Mutations in a minibinder designed against an ATP-dependent zinc protease

The target was an ATP-dependent zinc protease from Pseudomonadota, possibly a single domain of it.

Target sequence: MEKKRKRAAGWREWVSLPSIGVGSIKAKLDTGARTSALHAFNIETYWSNGELWARFFVHPYQENDAKEIACDARIEDIRIVSNPGGRRQRRLVIRTDIRLGDETWLIDLSLTDRDEMGFRLLIGRTAMHGNLIVDPDHSYLLGKRKRKKKKKKKKHKLKERKKAKKAKKIKMSKWSRKPTGFARLIT

Starting binder sequence: SPSKEEIKEFKEFVELFEEFREEFKEQAKKKGLSEKDYKKFLRFFLKLFRRRFDNEELLEEFLKKMQ

Co-folded model of the target and the binder:
């Protein structure tokens, strides 16, 4: 079977995450990161049929937080990462579709409570592998922001954001625990 | 034998496992989750263990914790 040619992407692109309901979101193509990362809010876990799920919110537009998308996804992996100051923090990973231009493929996507300089989404090397090369001189080569649908969705999403702000949500504080002493856990 | 760093990572992993096991027990009380569901939970964490560690001594210790 002949291997599909990689597409040239700009260093930033508009993409969608169809399986979690994110229709348009700006992404940075980050060759310095192995795994893609999505800035998510109020990340919580729950069990359904013995499978672990994440519930979280996405604010896809950097210029305002009026649009808020409630998402659920099955957890593929859980990682422990260090932050500055020696604190350890869990990082949830989901497996979901990404669409860029006319093509859609499956990626692993970590959920983080931090964004990077105006980007809710970072596309890492595992998502690029076999699919993309990066042209640092250009932006939005493959994916463009959709304005007609955004006006219609903006009005609808404002209503959803008001509902979400009123809804009580389980906070993530329980799942953001600081690491305890190593020797205590082994005994 | 595992390195000092592997032991540290393993202890953090066991803490993570036990936190999720306690949450599973709490939800099982409320939802009546089955023994089949608990086996799925254990398999998920064993899968996570195998992704992170390749050490027989640590595997034995984790299997004891899963009991």
């Amino acid at each position: 079977m002949e291997k599909k040619r990689k597409r040239a992407a700009g260093w930033r692109e508009w993409v969608s995450l169809p399986s979690i309901g994110v229709g348009s979101i700006k992404a940075k193509l980050d060759t310095g990161a192995r795994t893609s990362a999505l800035h998510a809010f109020n990340i919580e876990t729950y069990w359904s049929n013995g499978e672990l799920w994440a519930r979280f919110f996405v604010h896809p537009y950097q210029e305002n937080d009026a649009k808020e998308i409630a998402c659920d996804a099955r957890i593929e992996d859980i990682r422990i990462v260090s932050n500055p100051g020696g604190r350890r923090q869990r990082r949830l990973v989901i497996r979901t579709d990404i669409r860029l231009g006319d093509e859609t493929w499956l990626i692993d996507l970590s959920l983080t409570d931090r964004d990077e300089m105006g980007f809710r989404l970072l596309i890492g090397r595992t998502a690029m592998h076999g699919n993309l090369i990066v042209d640092p001189d250009h932006s939005y080569l493959l994916g463009k922001r959709k304005r007609k649908k955004k006006k219609k969705k903006k009005k609808h999403k404002l209503k959803e954001r008001k509902k979400a702000k009123k809804a009580k949500k389980i906070k993530m504080s329980k799942w953001s625990r600081k690491p305890t002493g190593f020797a205590r856990l082994i005994t | 034998s595992p390195s000092k760093e592997e032991i540290k990572e393993f202890k953090e992993f066991v803490e993570l496992f036990e936190e999720f096991r306690e949450e599973f027990k709490e939800q099982a009380k409320k939802k009546g989750l089955s023994e089949k569901d608990y086996k799925k939970f254990l398999r998920f964490f064993l899968k996570l263990f195998r992704r992170r560690f390749d050490n027989e001594e640590l595997l034995e210790e984790f299997l004891k914790k899963m009991q």

All structures were modeled, so every effect on binding described here is a prediction, not a measurement.

Trial 1 changed the binder's lysine 8 to tyrosine and lysine 40 to histidine. Lys8 had no lasting contact, while Lys40 lay against the target's Gly50 and hydrogen-bonded to the Asn49 backbone. The pair was predicted to be harmless but no improvement, and the starting design remained the parent. In a shifted pose, Tyr8 grazed the target's Arg88, and His40 kept the packing without the hydrogen bond, which suggested that this bond mattered little.

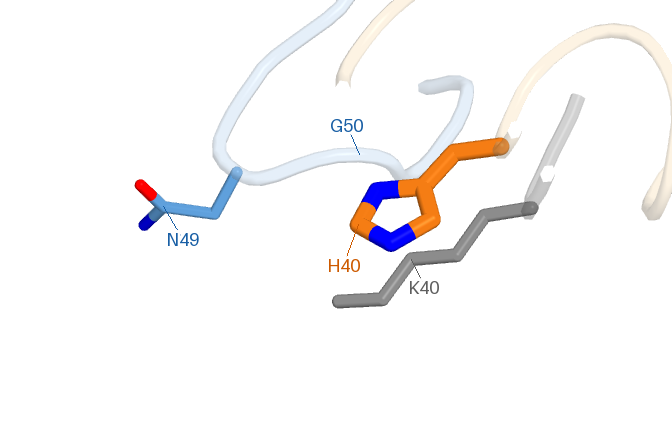
Lysine 40 to histidine beside the target's Asn49 and Gly50, with the old side chain gray, the new one orange and target residues blue. Dashes in these pictures mark polar contacts in a single prediction; the description keeps to bonds found in a majority of the models.

Trial 2 mutated phenylalanine 20 to lysine and glutamine 27 to histidine in the first helix. Phe20 had covered the target's Thr45, Trp47, Leu52 and Ile78, and Gln27 had touched Trp47. The variant was superior by the score and became the parent. The binder repositioned: Lys20 hydrogen-bonded to Thr45, His27 lay against Trp47, and Glu12 reached the target's Ile80. The polar bond or the ring contact may have helped, but their effects were not separated.

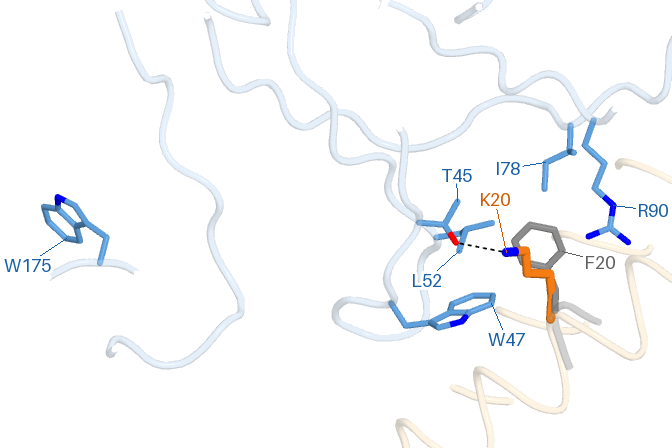
Phenylalanine 20 to lysine, with target residues including Thr45, Trp47, Leu52 and Ile78.

Trial 3 converted lysine 20 to aspartate, replacing the hydrogen-bond partner of the target's Thr45. This was expected to reduce affinity sharply, and the parent was kept. No reliable pose emerged. Aspartate is short, oppositely charged and unable to donate a side-chain hydrogen bond, so it probably could not fill the role of lysine.

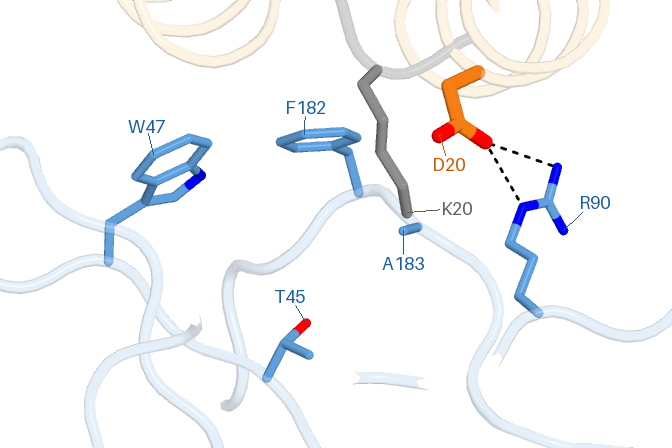
Lysine 20 to aspartate near the target's Thr45, Trp47 and Arg90.

Trial 4 combined phenylalanine 24 to asparagine with lysine 40 to arginine. Phe24 had rested on the target's Trp47 and Gly50, and Lys40 had contacted Gly50 and the Asn49 backbone. The result was far inferior by the score and was discarded. Asn24 still touched Trp47 and Arg40 still bonded to Asn49, but both lost Gly50. Removing the aromatic ring beside Trp47 was a plausible cause, though neither mutation was tested alone.

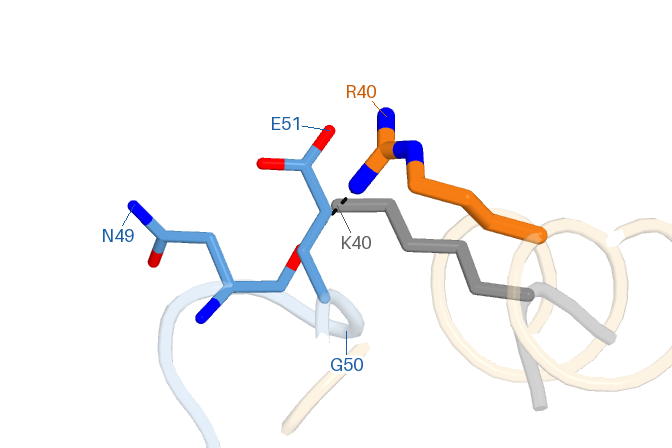
Lysine 40 to arginine beside the target's Asn49, Gly50 and Glu51.

Trial 5 shortened leucine 48 to valine in the second helix, where it had packed against the target's Asp77 and Ile78. Expected affinity was essentially unchanged, and the parent stood. Val48 only brushed those residues, but the binder's Phe44 gained a contact with Ile78, perhaps compensating.

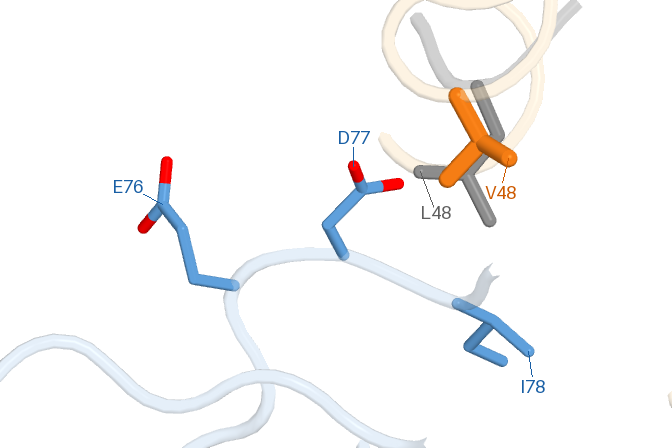
Leucine 48 to valine facing the target's Glu76, Asp77 and Ile78.

In trial 6, glutamate 12 to valine replaced a residue that touched the target's Ile80 and Arg88 and formed a salt bridge with the latter. The mutation was predicted to be neutral and was not adopted. Val12 preserved the packing without the charge, implying that the salt bridge was dispensable in this pose.

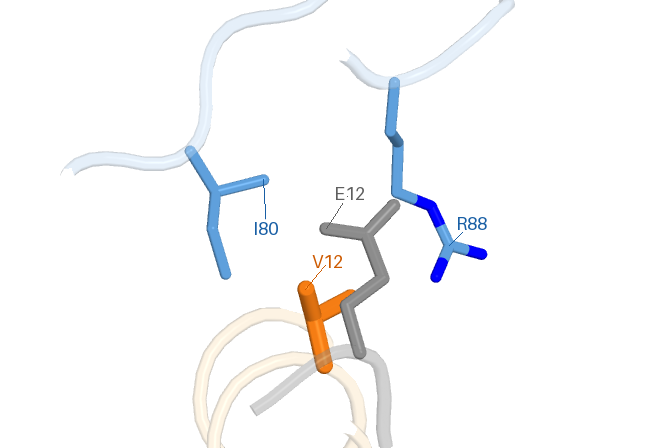
Glutamate 12 to valine beside the target's Ile80 and Arg88.

Trial 7 paired glutamate 23 to valine with arginine 51 to histidine. Glu23 had skimmed the target's Thr45 and Trp47, whereas Arg51 had formed salt bridges with Glu76 and Asp77 and bonded to the Glu76 backbone. Together they were predicted to be very harmful, leaving the parent in place. The complex could not be modeled with confidence. Histidine, shorter and mostly uncharged, probably served the acidic patch poorly, although Val23 may also have contributed.

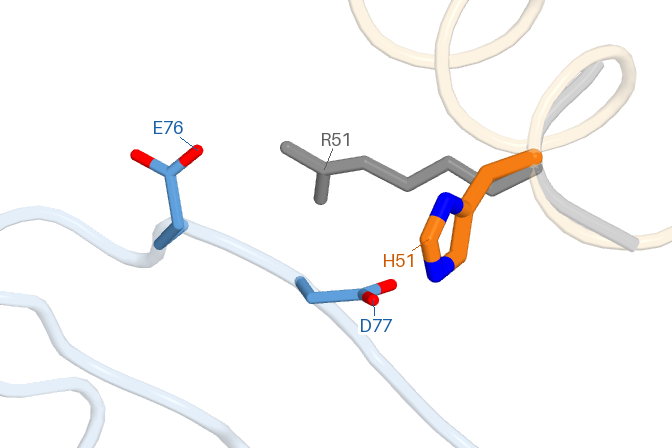
Arginine 51 to histidine, overlaid beside the target's Glu76 and Asp77.

Trial 8 enlarged leucine 16 to phenylalanine at its contact with the target's Ile78 and Arg90. By the score, the variant was greatly inferior, and it was dropped. Phe16 touched the same residues, but the pose moved and the binder's Leu48 lost Ile78. The ring was probably too bulky for this shared surface.

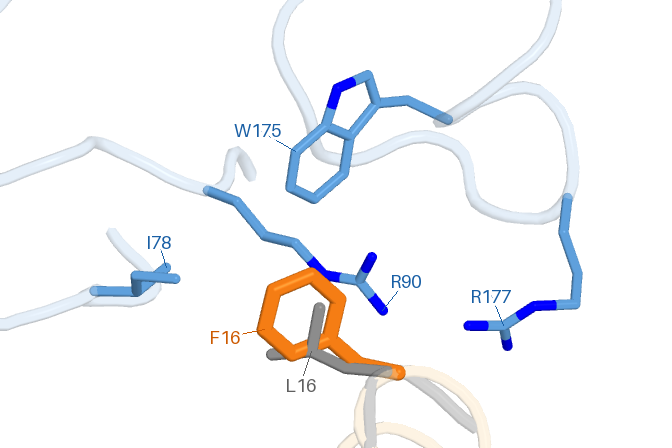
Leucine 16 to phenylalanine in overlaid models, with target residues including Ile78 and Arg90.

Trial 9 changed lysine 40 to arginine and leucine 48 to phenylalanine. The old side chains had met the target's Asn49–Gly50 loop and Asp77–Ile78 strand segment, respectively. A large reduction in affinity was expected, so the parent was retained. No dependable binding arrangement was found. Phe48 may have crowded a site that tolerated valine, but Arg40, also present in trial 4, could have been responsible.

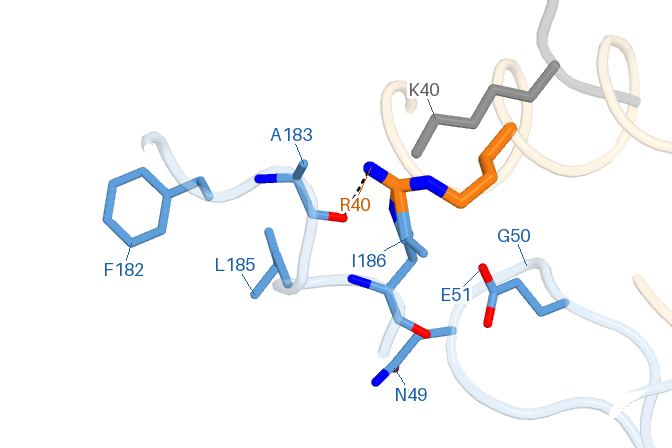
Lysine 40 to arginine, with target residues including Asn49, Gly50 and Glu51.

Trial 10 mutated arginine 52 to asparagine. Arg52 had formed a salt bridge with the target's Asp77 and a hydrogen bond to the Ile78 backbone. The mutation was expected to enhance affinity and was carried forward. Asn52 bonded to the backbone at Ile78 and Ile80 and packed against Arg79 and Ile80. As the pose shifted, the binder's Glu5, Lys8 and Glu9 reached the target's Ser82, Arg88 and Ile80, respectively, while the Glu12 salt bridge and some loop contacts were lost. A short amide, able to both donate and accept hydrogen bonds, probably suited the exposed strand backbone.

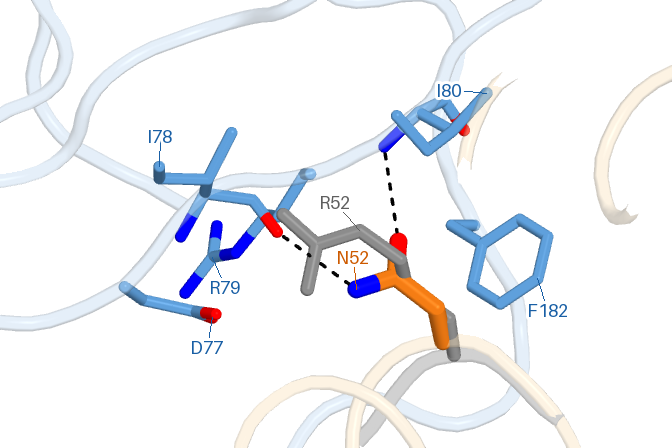
Arginine 52 to asparagine in overlaid models, along the target's Asp77, Ile78, Arg79 and Ile80.

Trial 11 introduced phenylalanine 24 to leucine and arginine 50 to methionine. Phe24 had lain on the target's Trp47 and Gly50, while Arg50 had no persistent partner. The combination was predicted to be severely harmful and was rejected. Modeling gave no trustworthy pose. As in trial 4, loss of the Phe24 ring was the likelier cause, but an indirect effect of Met50 was not excluded.

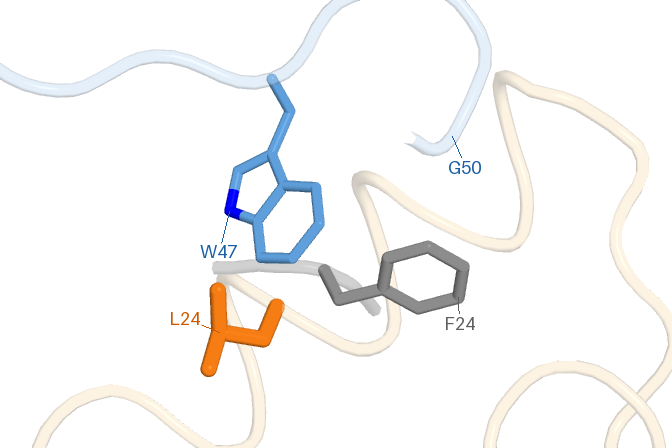
Phenylalanine 24 to leucine, overlaid beside the target's Trp47 and Gly50.

Trial 12 exchanged arginine 50 to lysine, again at a position without steady target contact. The score placed the variant about level with the parent, which was kept. Lys50 also stayed clear of the target, so little change was to be expected from a swap that conserved charge.

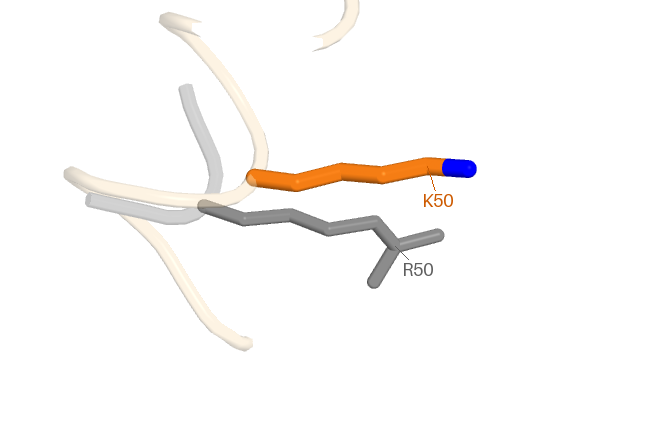
Arginine 50 to lysine, with no target residue near enough to be drawn.

Trial 13 reversed a charge with glutamate 9 to lysine. Glu9 had touched the target's Ile80 and Arg88 and hydrogen-bonded to Ser82. The mutation was predicted to be helpful, and the variant became the parent. Lys9 kept the Ile80 contact but lay near the target's like-charged Arg79, and the binder's Glu5 lost its bond to Ser82. These contacts did not explain the gain.

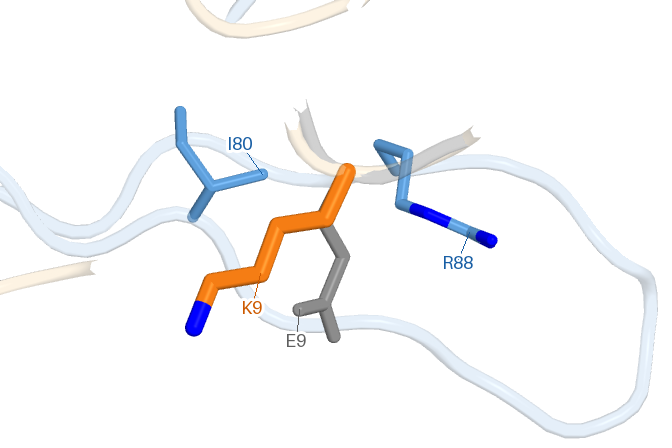
Glutamate 9 to lysine in overlaid models, beside the target's Ile80 and Arg88.

Trial 14 made the mutations histidine 27 to isoleucine and asparagine 52 to leucine. His27 had touched the target's Trp47 and Ser48 and bonded to the Gly50 backbone, while Asn52 had bonded to the backbone at Ile78 and Ile80. The variant proved far inferior by the score and was set aside. Its placement was uncertain. Neither new side chain can form hydrogen bonds, so either or both may have removed an anchor.

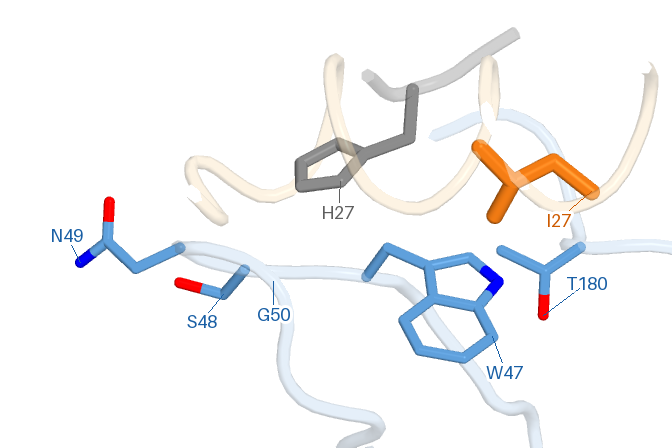
Histidine 27 to isoleucine, overlaid near the target's Trp47, Ser48, Asn49 and Gly50.

Trial 15 combined lysine 20 to asparagine with phenylalanine 44 to tryptophan. Lys20 had bonded to the target's Thr45 and touched Trp47, and Phe44 had packed against Leu52. The pair was expected to reduce affinity substantially and was not kept. Asn20 bonded to Trp47 instead of Thr45, and Trp44 spread across Leu52, Ile75 and Ile78. The binder's Glu23 and Lys40 lost contacts with Trp47 and Glu51, respectively. A shortened residue 20, as in trial 3, or excess bulk at 44 could have accounted for the decline.

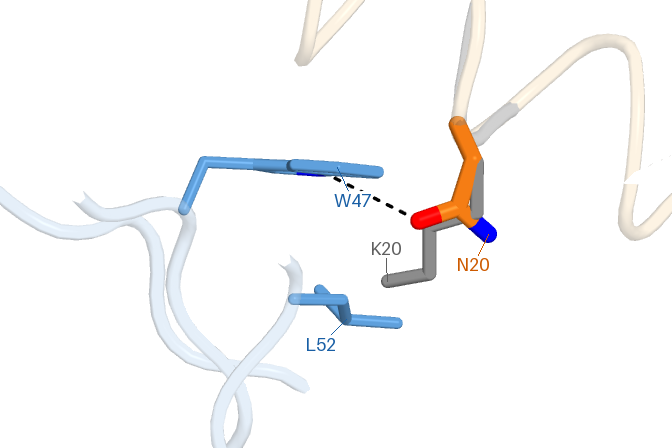
Lysine 20 to asparagine in overlaid models, beside the target's Trp47 and Leu52.

The best design came from trial 13 and carried Lys9, Lys20, His27 and Asn52. It was far superior to the start by the score, with a confidently modeled interface.

Final binder sequence: SPSKEEIKKFKEFVELFEEKREEFKEHAKKKGLSEKDYKKFLRFFLKLFRRNFDNEELLEEFLKKMQ

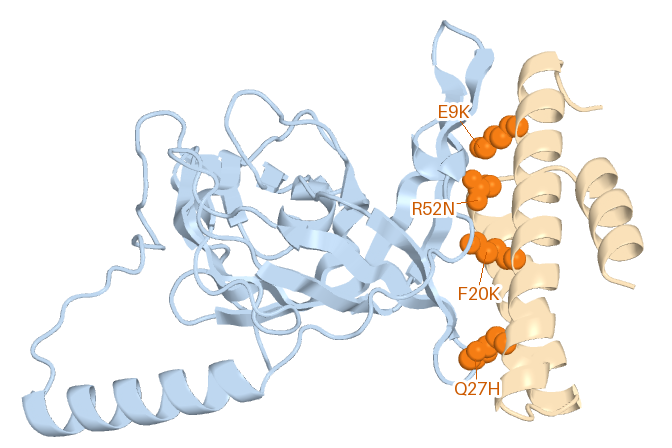
The final complex, with the target pale blue, the binder pale orange and side chains that differ from the start as orange spheres.

Overall, the predictions favored a binder that engaged two regions of the target. Around Thr45, Trp47 and the adjoining loop, they favored a long hydrogen-bond donor at binder position 20, an aromatic ring at 24 and a polar ring at 27, with Phe41 and Phe44 covering the target's Trp47 and Leu52. Along the strand from Glu76 to Ile80, they favored positive side chains at binder positions 47 and 51 facing the acidic residues, modest aliphatic ones at 16 and 48 against Ile78, and a short amide at 52 to bond with the backbone. Lysine was preferred to glutamate at 9, while positions 12 and 50 tolerated valine and lysine, respectively.

The clearest mutations to avoid were aspartate at 20 and phenylalanine at 16, each predicted to be very harmful alone. Evidence from paired mutations, and therefore less certain, also weighed against losing the ring at 24, adding bulk at 40, 44 or 48, shortening Arg51, and placing hydrophobic residues at 27 and 52.